The target is a VOC family protein from Alphaproteobacteria: MDPVFHLSLSVSDLTRTRRFYEDMLGARAGRVTDHWVDLWLFGAQVTVYQRPAAVVPSPFREAQHSGATLDWDVWAGLADRLVSTGCEFRLRPTIDDAKGQAKMMLADPDGYLVEIKAYADPSLLQRPAS

The starting antibody Fv, numbered sequentially along each chain, is: VH: QITLKESGPTLVKPTQTLTLTCTFSGFSLSLRGSGMSWIRQPPGKALEWLASIDRADKKNNNPSLKSRLTVTKDTSKNQVVLTMTNMDPVDTATYYCARLRSGSKLLSGFDVWGQGTLVTVSS VL: DIQMTQSPSSLSTSVGDRVTITCRASQGIDLKLAWYQQKPGKAPKLLIYAANLLQSGVASRFSGSGSGTDFTFTISSLQPEDVATYFCQQSENLLWTFGQGTKLEIK

The predicted pose of the binder on its target:
């Protein structure tokens, strides 16, 4: 069986967090409870727990980020859609010509950072041989 | 360093076919988010997009000139070629090739240009 | 068809002055607008994409703002080398329509 990467986050408000990940980033809910939800985001399982007192304080949460590298055209479509909704970005969709990449960064409602990028040359991802 | 250079005739007669070649270096059209375009500028007038070709050989022509334009590429020679039929004096312009950064309408732009070549159409 | 209307058509001002050029789209284009500089006898140079993102290697005195139909290009402090014609260009559709340009001169 192929492993599934898992990440756990403590969030202040489960409804607000679900809205961000599901509506803006296209996550899909798996198991849903009153106190936590599994969000399937970019092929990973992100479990969000409603624990307001355990939300990671700034600047500690800003020293970290999660994210995904997408196919360029998928990244571009997502970037176009997010801008059209008027959402706020920590780093607006941009191109880094020197690195041959496109990237953007958002903060979720609790300030957790999500970086989403793509490479013009997919080999720059340097995926290990299978 | 990315460079683009237009080559071809600078003087053509009405009804003749114009063929322009863009030779480029310093990047590959196999890169995602890149395409090549032809853009012209009549003296003292606005720029007008003519045609584009991307890494997948997808071609788009300006609808107002569609039947007159053919764009092709030869990646082994790092060249993109524009053919424009039935030239008329109103087609007198500087013709540019430019790299189109594409894949997103938001981030699109012509980020590298050739120096341009003036093509005069007269008898 | 999306028309791009620039104003003013020409502008003469002094070194060190703030320069403002506007561009209006005939329909909403969100942030899908680029700005170009063209010096006499030269090809255009991309300065700004996505309405307000600075192209790599472009001086920070250039900036863009606006969304929807109304856009502004600004030079915070005019330099002698900024004498040029400036164009906007929409990227909402495949026509890539350019504005007619604004000629910028120094008094």
């Amino acid at each position: 069986m192929d492993p599934v990467f898992h990440l756990s986050l403590s969030v202040s408000d489960l409804t607000r967090t679900r809205r961000f990940y599901e509506d803006m980033l296209g996550a899909r809910a798996g198991r849903v409870t009153d106190h936590w939800v599994d969000l399937w985001l970019f092929g990973a399982q992100v479990t969000v727990y409603q624990r307001p007192a355990a939300v990671v304080p700034s600047p500690f949460r800003e020293a970290q980020h999660s994210g995904a590298t997408l196919d360029w055209d998928v990244w571009a479509g997502l970037a176009d859609r997010l801008v059209s909704t008027g959402c706020e970005f920590r780093l607006r969709p941009t191109i880094d010509d020197a690195k041959g990449q496109a990237k953007m960064m958002l903060a979720d409602p609790d300030g957790y950072l999500v970086e989403i990028k793509a490479y013009a040359d997919p080999s720059l991802l340097q995926r290990p041989a299978s | 360093q990315i460079t683009l250079k237009e080559s071809g005739p600078t003087l053509v007669k009405p009804t003749q076919t114009l063929t322009l070649t863009c030779t480029f270096s310093g990047f590959s059209l196999s890169l995602r988010g890149s395409g090549m375009s032809w853009i012209r500028q009549p003296p003292g007038k606005a720029l007008e997009w003519l045609a584009s070709i991307d890494r997948a050989d997808k071609k788009n022509n300006n609808p107002s000139l569609k039947s007159r334009l053919t764009v092709t590429k030869d990646t082994s020679k790092n060249q993109v070629v524009l053919t424009m039929t039935n030239m008329d004096p109103v087609d007198t312009a500087t013709y540019y090739c430019a790299r189109l950064r594409s894949g997103s309408k938001l981030l699109s732009g012509f980020d590298v240009w050739g120096q341009g070549t003036l093509v005069t159409v007269s008898s | 068809d999306i028309q791009m209307t620039q104003s003013p058509s020409s502008l003469s001002t002094s070194v060190g002055d703030r320069v403002t050029i506007t561009c209006r789209a005939s329909q909403g284009i969100d942030l899908k607008l680029a700005w170009y500089q063209q010096k006499p006898g030269k090809a255009p140079k991309l300065l700004i994409y996505a309405a307000n993102l600075l192209q790599s290697g472009v001086a920070s005195r250039f900036s863009g703002s606006g969304s929807g139909t109304d856009f502004t290009f600004t030079i915070s402090s005019l330099q002698p080398e900024d004498v040029a014609t400036y164009f906007c260009q929409q990227s909402e559709n495949l026509l890539w329509t350019f504005g007619q340009g604004t000629k910028l001169e120094i008094k």

Every structure and binding effect described here is computed, not measured.

In step 1, what VH S104D + L106R produces is far weaker predicted binding. VH Ser104 rests against target Ala76 and hydrogen-bonds to Asp80, while VH Leu106 covers target Val83 and Pro93 and bonds to Asp80 through its backbone. The variant cannot be placed reliably. A carboxylate beside Asp80 and a charge on a nonpolar patch are both plausible liabilities.

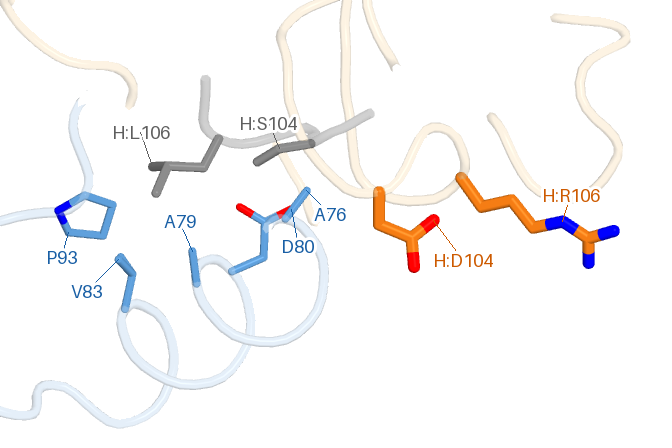
VH S104D + L106R near target Ala76, Asp80, Val83 and Pro93, with old side chains gray, new ones orange and target residues blue. Only one of the repeated predictions is pictured each time, with dashes for its possible hydrogen bonds; the text counts only contacts that most of the models share.

The verdict on step 2, VH R32K + VL L31K, is reduced predicted binding. VH Arg32 lies against target Trp72, Ala120 and Pro122, with a backbone hydrogen bond to Ala120, and VL Leu31 touches target Val83. No dependable pose emerges for the variant. Lysine may be a poor partner for valine, but either swap could be responsible.

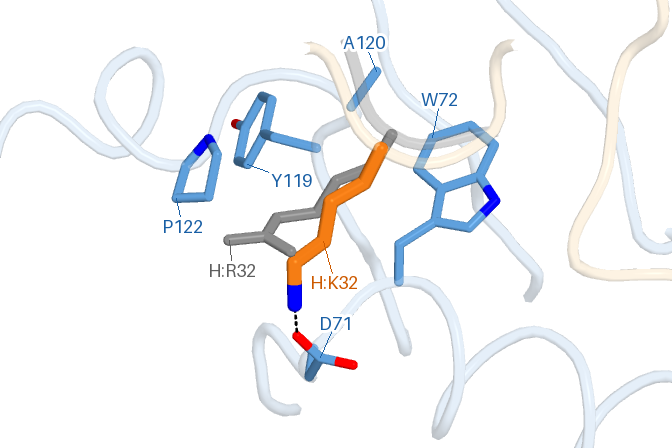
VH R32K beside target Trp72, Ala120 and Pro122.

Step 3 alters the binder by VH R101L + G109M. Its modelled grip tightens, and this variant becomes the baseline for comparison. VH Leu101 keeps the contact with target Ile95 but gives up the salt bridge to Asp97, while VH 109 makes no steady contact before or after.

The pose shifts, and VH Arg99 takes over the bridge to target Asp97. VH Gly103 gains a backbone hydrogen bond to target Trp72, and VH Arg32 pairs with target Asp73 while losing Pro122 and its bond to Ala120. The benefit may lie in this rearrangement.

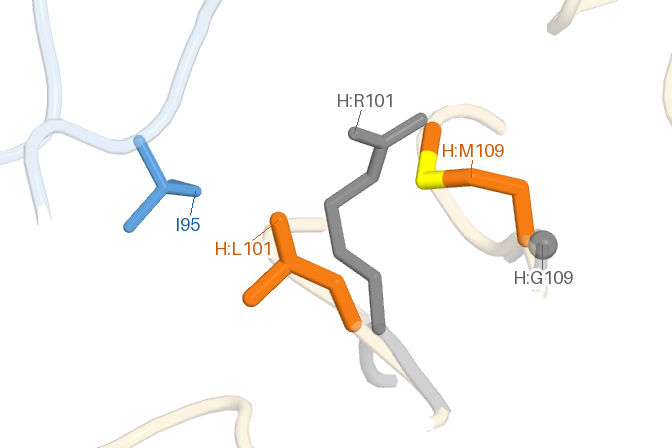
VH R101L + G109M with target Ile95, the old binder laid onto the new pose.

As a result of VH R32L + S104V in step 4, predicted affinity falls sharply, and the model finds no trustworthy pose. Leucine cannot replace the salt bridge from VH Arg32 to target Asp73, and valine lacks the hydroxyl that VH Ser104 can offer target Asp80. Either loss could matter.

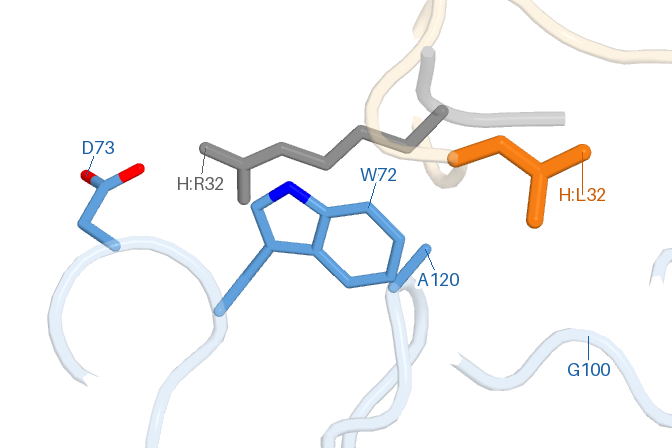
VH R32L beside target Trp72, Asp73 and Ala120.

What VL L31I produces in step 5 is much weaker computed binding. Leucine reaches target Val83 and Ser84, whereas isoleucine reaches only Val83. The hydrogen bonds from VH Gly103 to target Trp72 and from VL Tyr49 to target Arg92 also disappear, and VH Arg32 switches from target Asp73 to Asp71. Branching closer to the backbone may disturb the fit, though the small local change hardly explains so large a drop.

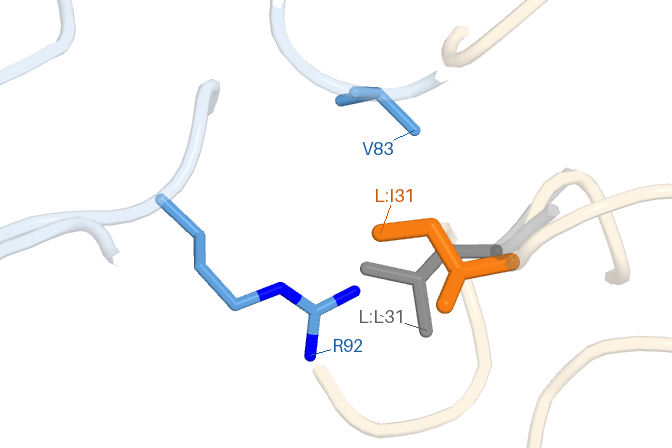
VL L31I with target Val83 and Arg92, the old binder laid onto the new pose.

For step 6, VH S104Y + L107Y, the verdict is greatly reduced predicted binding. VH Ser104 sits against helical target residues Ala76 and Asp80, and VH Leu107 against target Trp75 and Pro93. The rings may be too bulky here, but without a reliable pose that remains a guess.

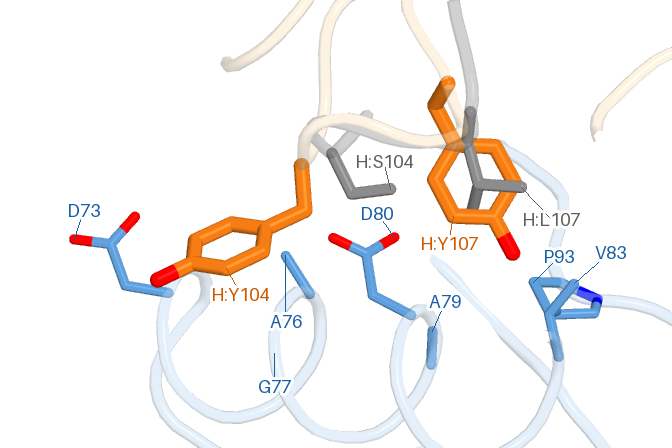
VH S104Y + L107Y near target Ala76, Asp80 and Pro93.

Step 7 changes the binder by VH R32K + VL Y49F. Its predicted hold tightens, and both swaps enter the baseline. VH Lys32 keeps none of arginine's contacts steadily. VL Phe49 still leans on target Arg92 but lacks tyrosine's hydrogen bonds to that residue and the Pro93 backbone. Meanwhile, VL Leu53 and Ser56 gain contacts with target Arg92, which may compensate. Since VH R32K is tolerated here, suspicion for step 2 shifts toward VL L31K.

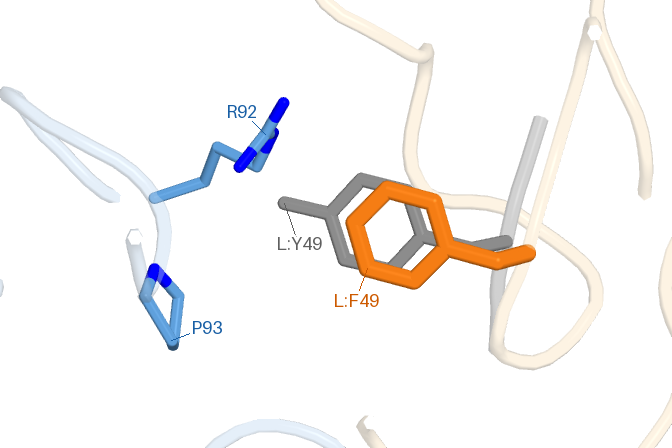
VL Y49F beside target Arg92 and Pro93.

As a result of VH G103L in step 8, computed affinity increases, and the swap is kept. Glycine offers only a backbone hydrogen bond to target Trp72, but leucine nestles against Trp72, Trp75, Thr94 and Ile95. Covering this largely nonpolar patch probably outweighs the contacts lost between VH Leu107 and target Trp75, and between VL Ser56 and target Arg92.

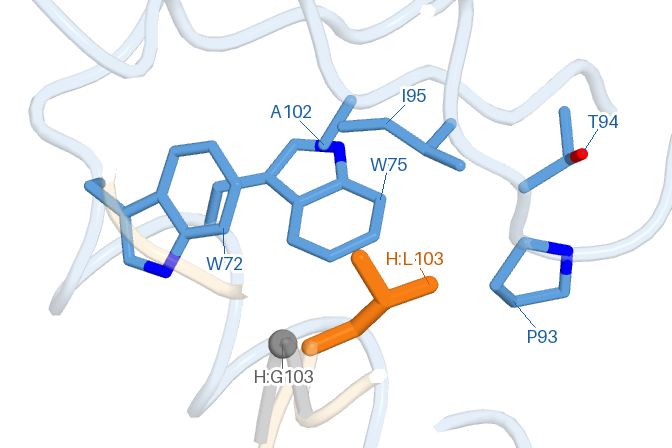
VH G103L among target Trp72, Trp75, Thr94 and Ile95.

What VH K32R produces in step 9 is essentially unaltered predicted binding, so lysine stays. In the current baseline, VH Lys32 touches target Trp72 and Ala120 and forms a salt bridge with Asp73. Arginine does the same, as befits another long, positive side chain.

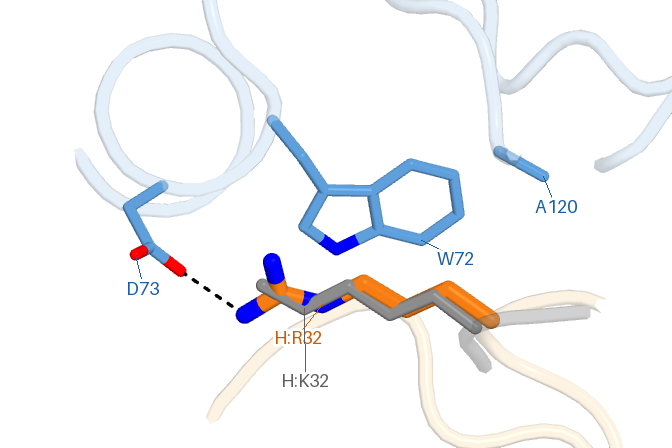
VH K32R beside target Trp72, Asp73 and Ala120.

The verdict on step 10, VH S108I + VL F49Y, is roughly unchanged modelled binding, and neither swap is kept. VH 108 has no steady target contact in either form. VL Tyr49 restores the hydrogen bonds to target Arg92 and the Pro93 backbone. Such bonds often yield little because they replace bonds to water, which may be the case here.

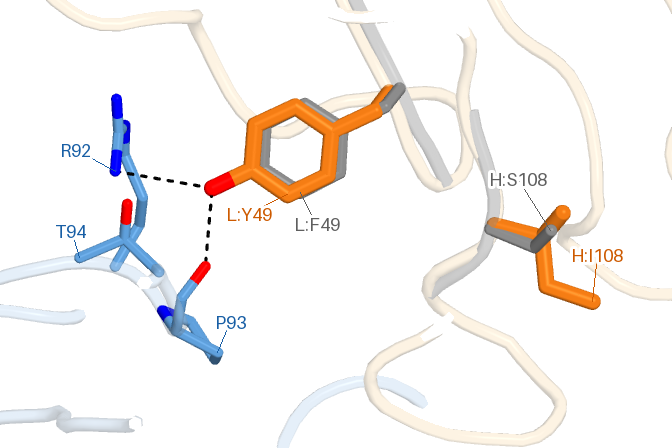
VH S108I + VL F49Y with target Arg92, Pro93 and Thr94.

Step 11 alters the binder by VH R99L + L103I. Its predicted grip loosens greatly. VH Leu99 only grazes target Asp97, so the salt bridge is gone, and the like charge of VH Asp111 now lies nearby. VH Ile103 keeps target Trp72 and Ile95 but misses Trp75 and Thr94. Both charge pairing and packing may contribute to the loss.

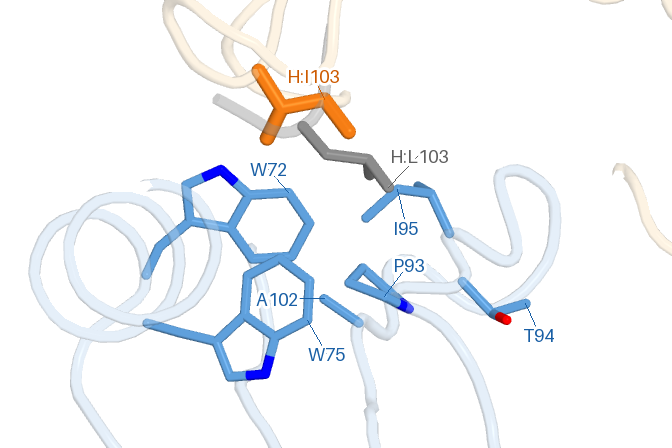
VH L103I among target Trp72, Trp75, Thr94 and Ile95.

With VH R99G + L103A + L106R in step 12, expected affinity drops steeply. The pose moves, VH Gly99 cannot bridge to target Asp97, and VH Ala103 merely brushes target Ala76 and Ile95. VH Arg106 does gain a salt bridge to target Asp80, but one attractive new contact does not rescue the combination.

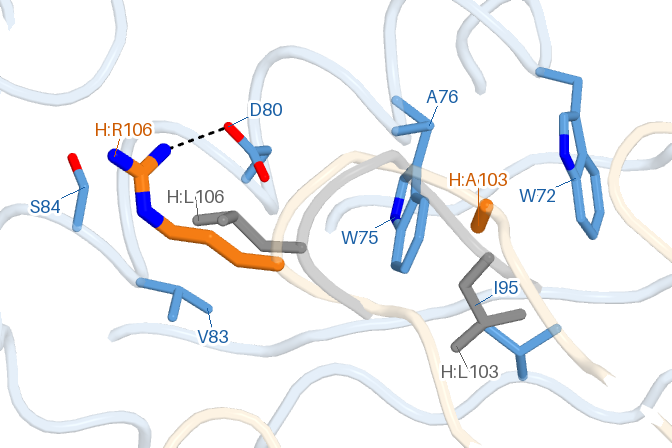
VH L103A + L106R near target Trp75, Asp80, Val83 and Ile95.

What VH L101I + VL Q55D produces in step 13 is about the same predicted binding, and the baseline stands. VL Asp55 turns a hydrogen bond with target Arg92 into a salt bridge. However, VH Ile101 scarcely reaches target Ile95, and VH Leu103 loses it too. A gain and a loss may be cancelling.

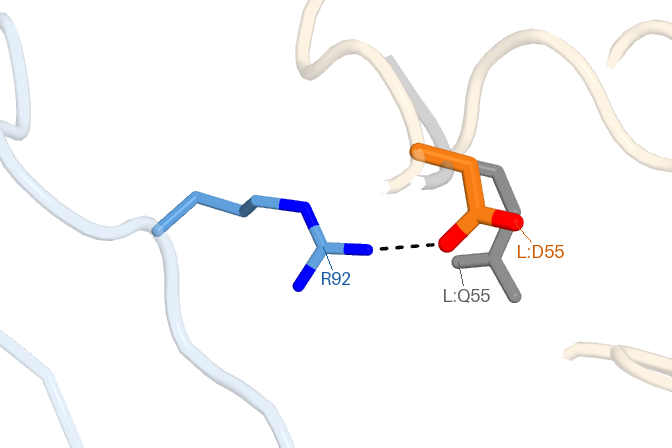
VL Q55D beside target Arg92.

The verdict on step 14, VH G26E + R99L, is sharply reduced computed binding. VH 26 loses its glancing contact with target Asp97, VH 99 loses its salt bridge there, and VH Leu101 leaves target Ile95. Steps 11, 12 and 14 all remove VH Arg99 and all fare badly, which suggests that the bridge matters, although none isolates it.

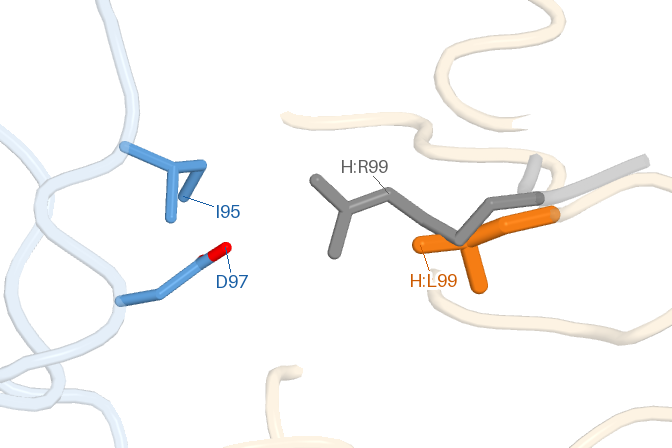
VH R99L near target Ile95 and Asp97.

Step 15 changes the binder by VH K32F + VL F49D + VL A50G. Its modelled grip tightens, and all three join the baseline. VH Phe32 gives up the bridge to target Asp73 but lies against Trp72, Ala120 and Pro122, with a backbone hydrogen bond to Ala120. VL Asp49 replaces packing on target Arg92 with a salt bridge, while VL Gly50 sheds a faint contact with target Val83.

Nearby, VH Leu31 gains target Asp121 and VL Leu53 forms a backbone hydrogen bond with target Arg92, though VH Leu103 loses target Trp72. The ring and the charge pair are both plausible sources of the gain.

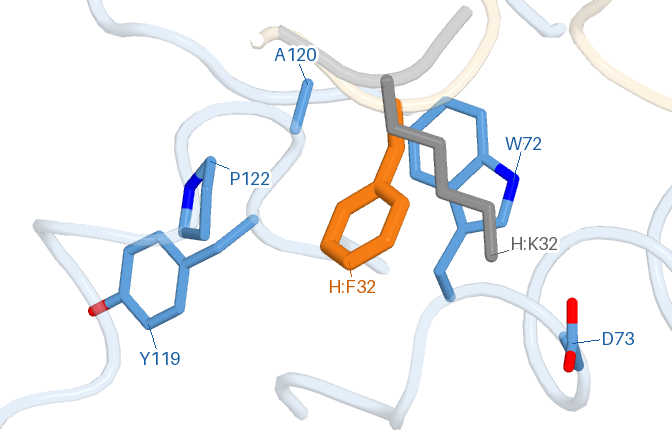
VH K32F beside target Trp72, Asp73, Ala120 and Pro122.

As a result of VH L106N + VL D49Y in step 16, predicted affinity decreases, and neither swap is kept. VH Asn106 still holds target Asp80 but loses Val83, and VL Tyr49 trades the salt bridge with target Arg92 for hydrogen bonds and packing. VH Phe32 also loses its backbone bond to target Ala120, and VH Leu31 leaves target Ala120 and Asp121, so the cost may be spread across the interface.

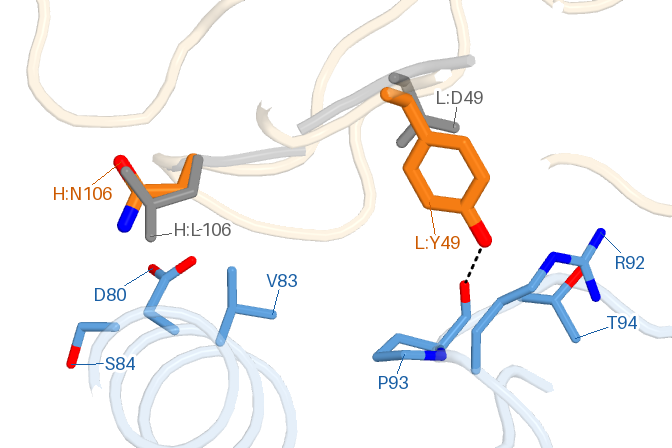
VH L106N + VL D49Y near target Asp80, Val83, Arg92 and Pro93.

The best design overall is that of step 15, predicted to bind far better than the start. It carries VH R32F + R101L + G103L + G109M and VL Y49D + A50G, and its interface is modelled with confidence.

Its sequence is: VH: QITLKESGPTLVKPTQTLTLTCTFSGFSLSLFGSGMSWIRQPPGKALEWLASIDRADKKNNNPSLKSRLTVTKDTSKNQVVLTMTNMDPVDTATYYCARLLSLSKLLSMFDVWGQGTLVTVSS VL: DIQMTQSPSSLSTSVGDRVTITCRASQGIDLKLAWYQQKPGKAPKLLIDGANLLQSGVASRFSGSGSGTDFTFTISSLQPEDVATYFCQQSENLLWTFGQGTKLEIK

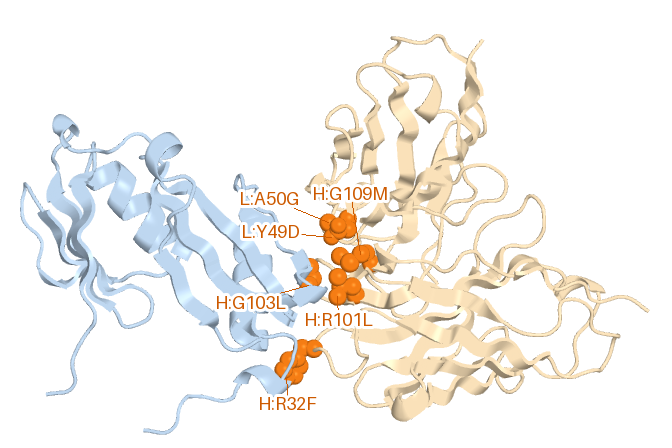
The whole final complex, with the target pale blue, the binder pale orange and side chains that differ from the start as orange spheres.

Against this target, the predictions favor a leucine-rich CDR-H3 flanked by matching charges. Leucines at VH 101, 103, 106 and 107 cover target Trp75, Val83 and Pro93 through Ile95, with the clearest evidence for VH Leu103. The favored charges are a positive VH 99 facing target Asp97 and a negative VL 49 facing target Arg92, though both are supported only by combined swaps. A small hydrogen-bond donor at VH 104 appears to suit target Asp80. At VH 32, lysine and arginine perform alike, and the best design places an aromatic ring against target Trp72 and Pro122.

The predictions argue for keeping leucine at VL 31, where even isoleucine is costly. They also disfavor combinations that remove VH Arg99, put an acidic or larger residue at VH 104, shrink or rebranch VH Leu103, or make VH 106 polar.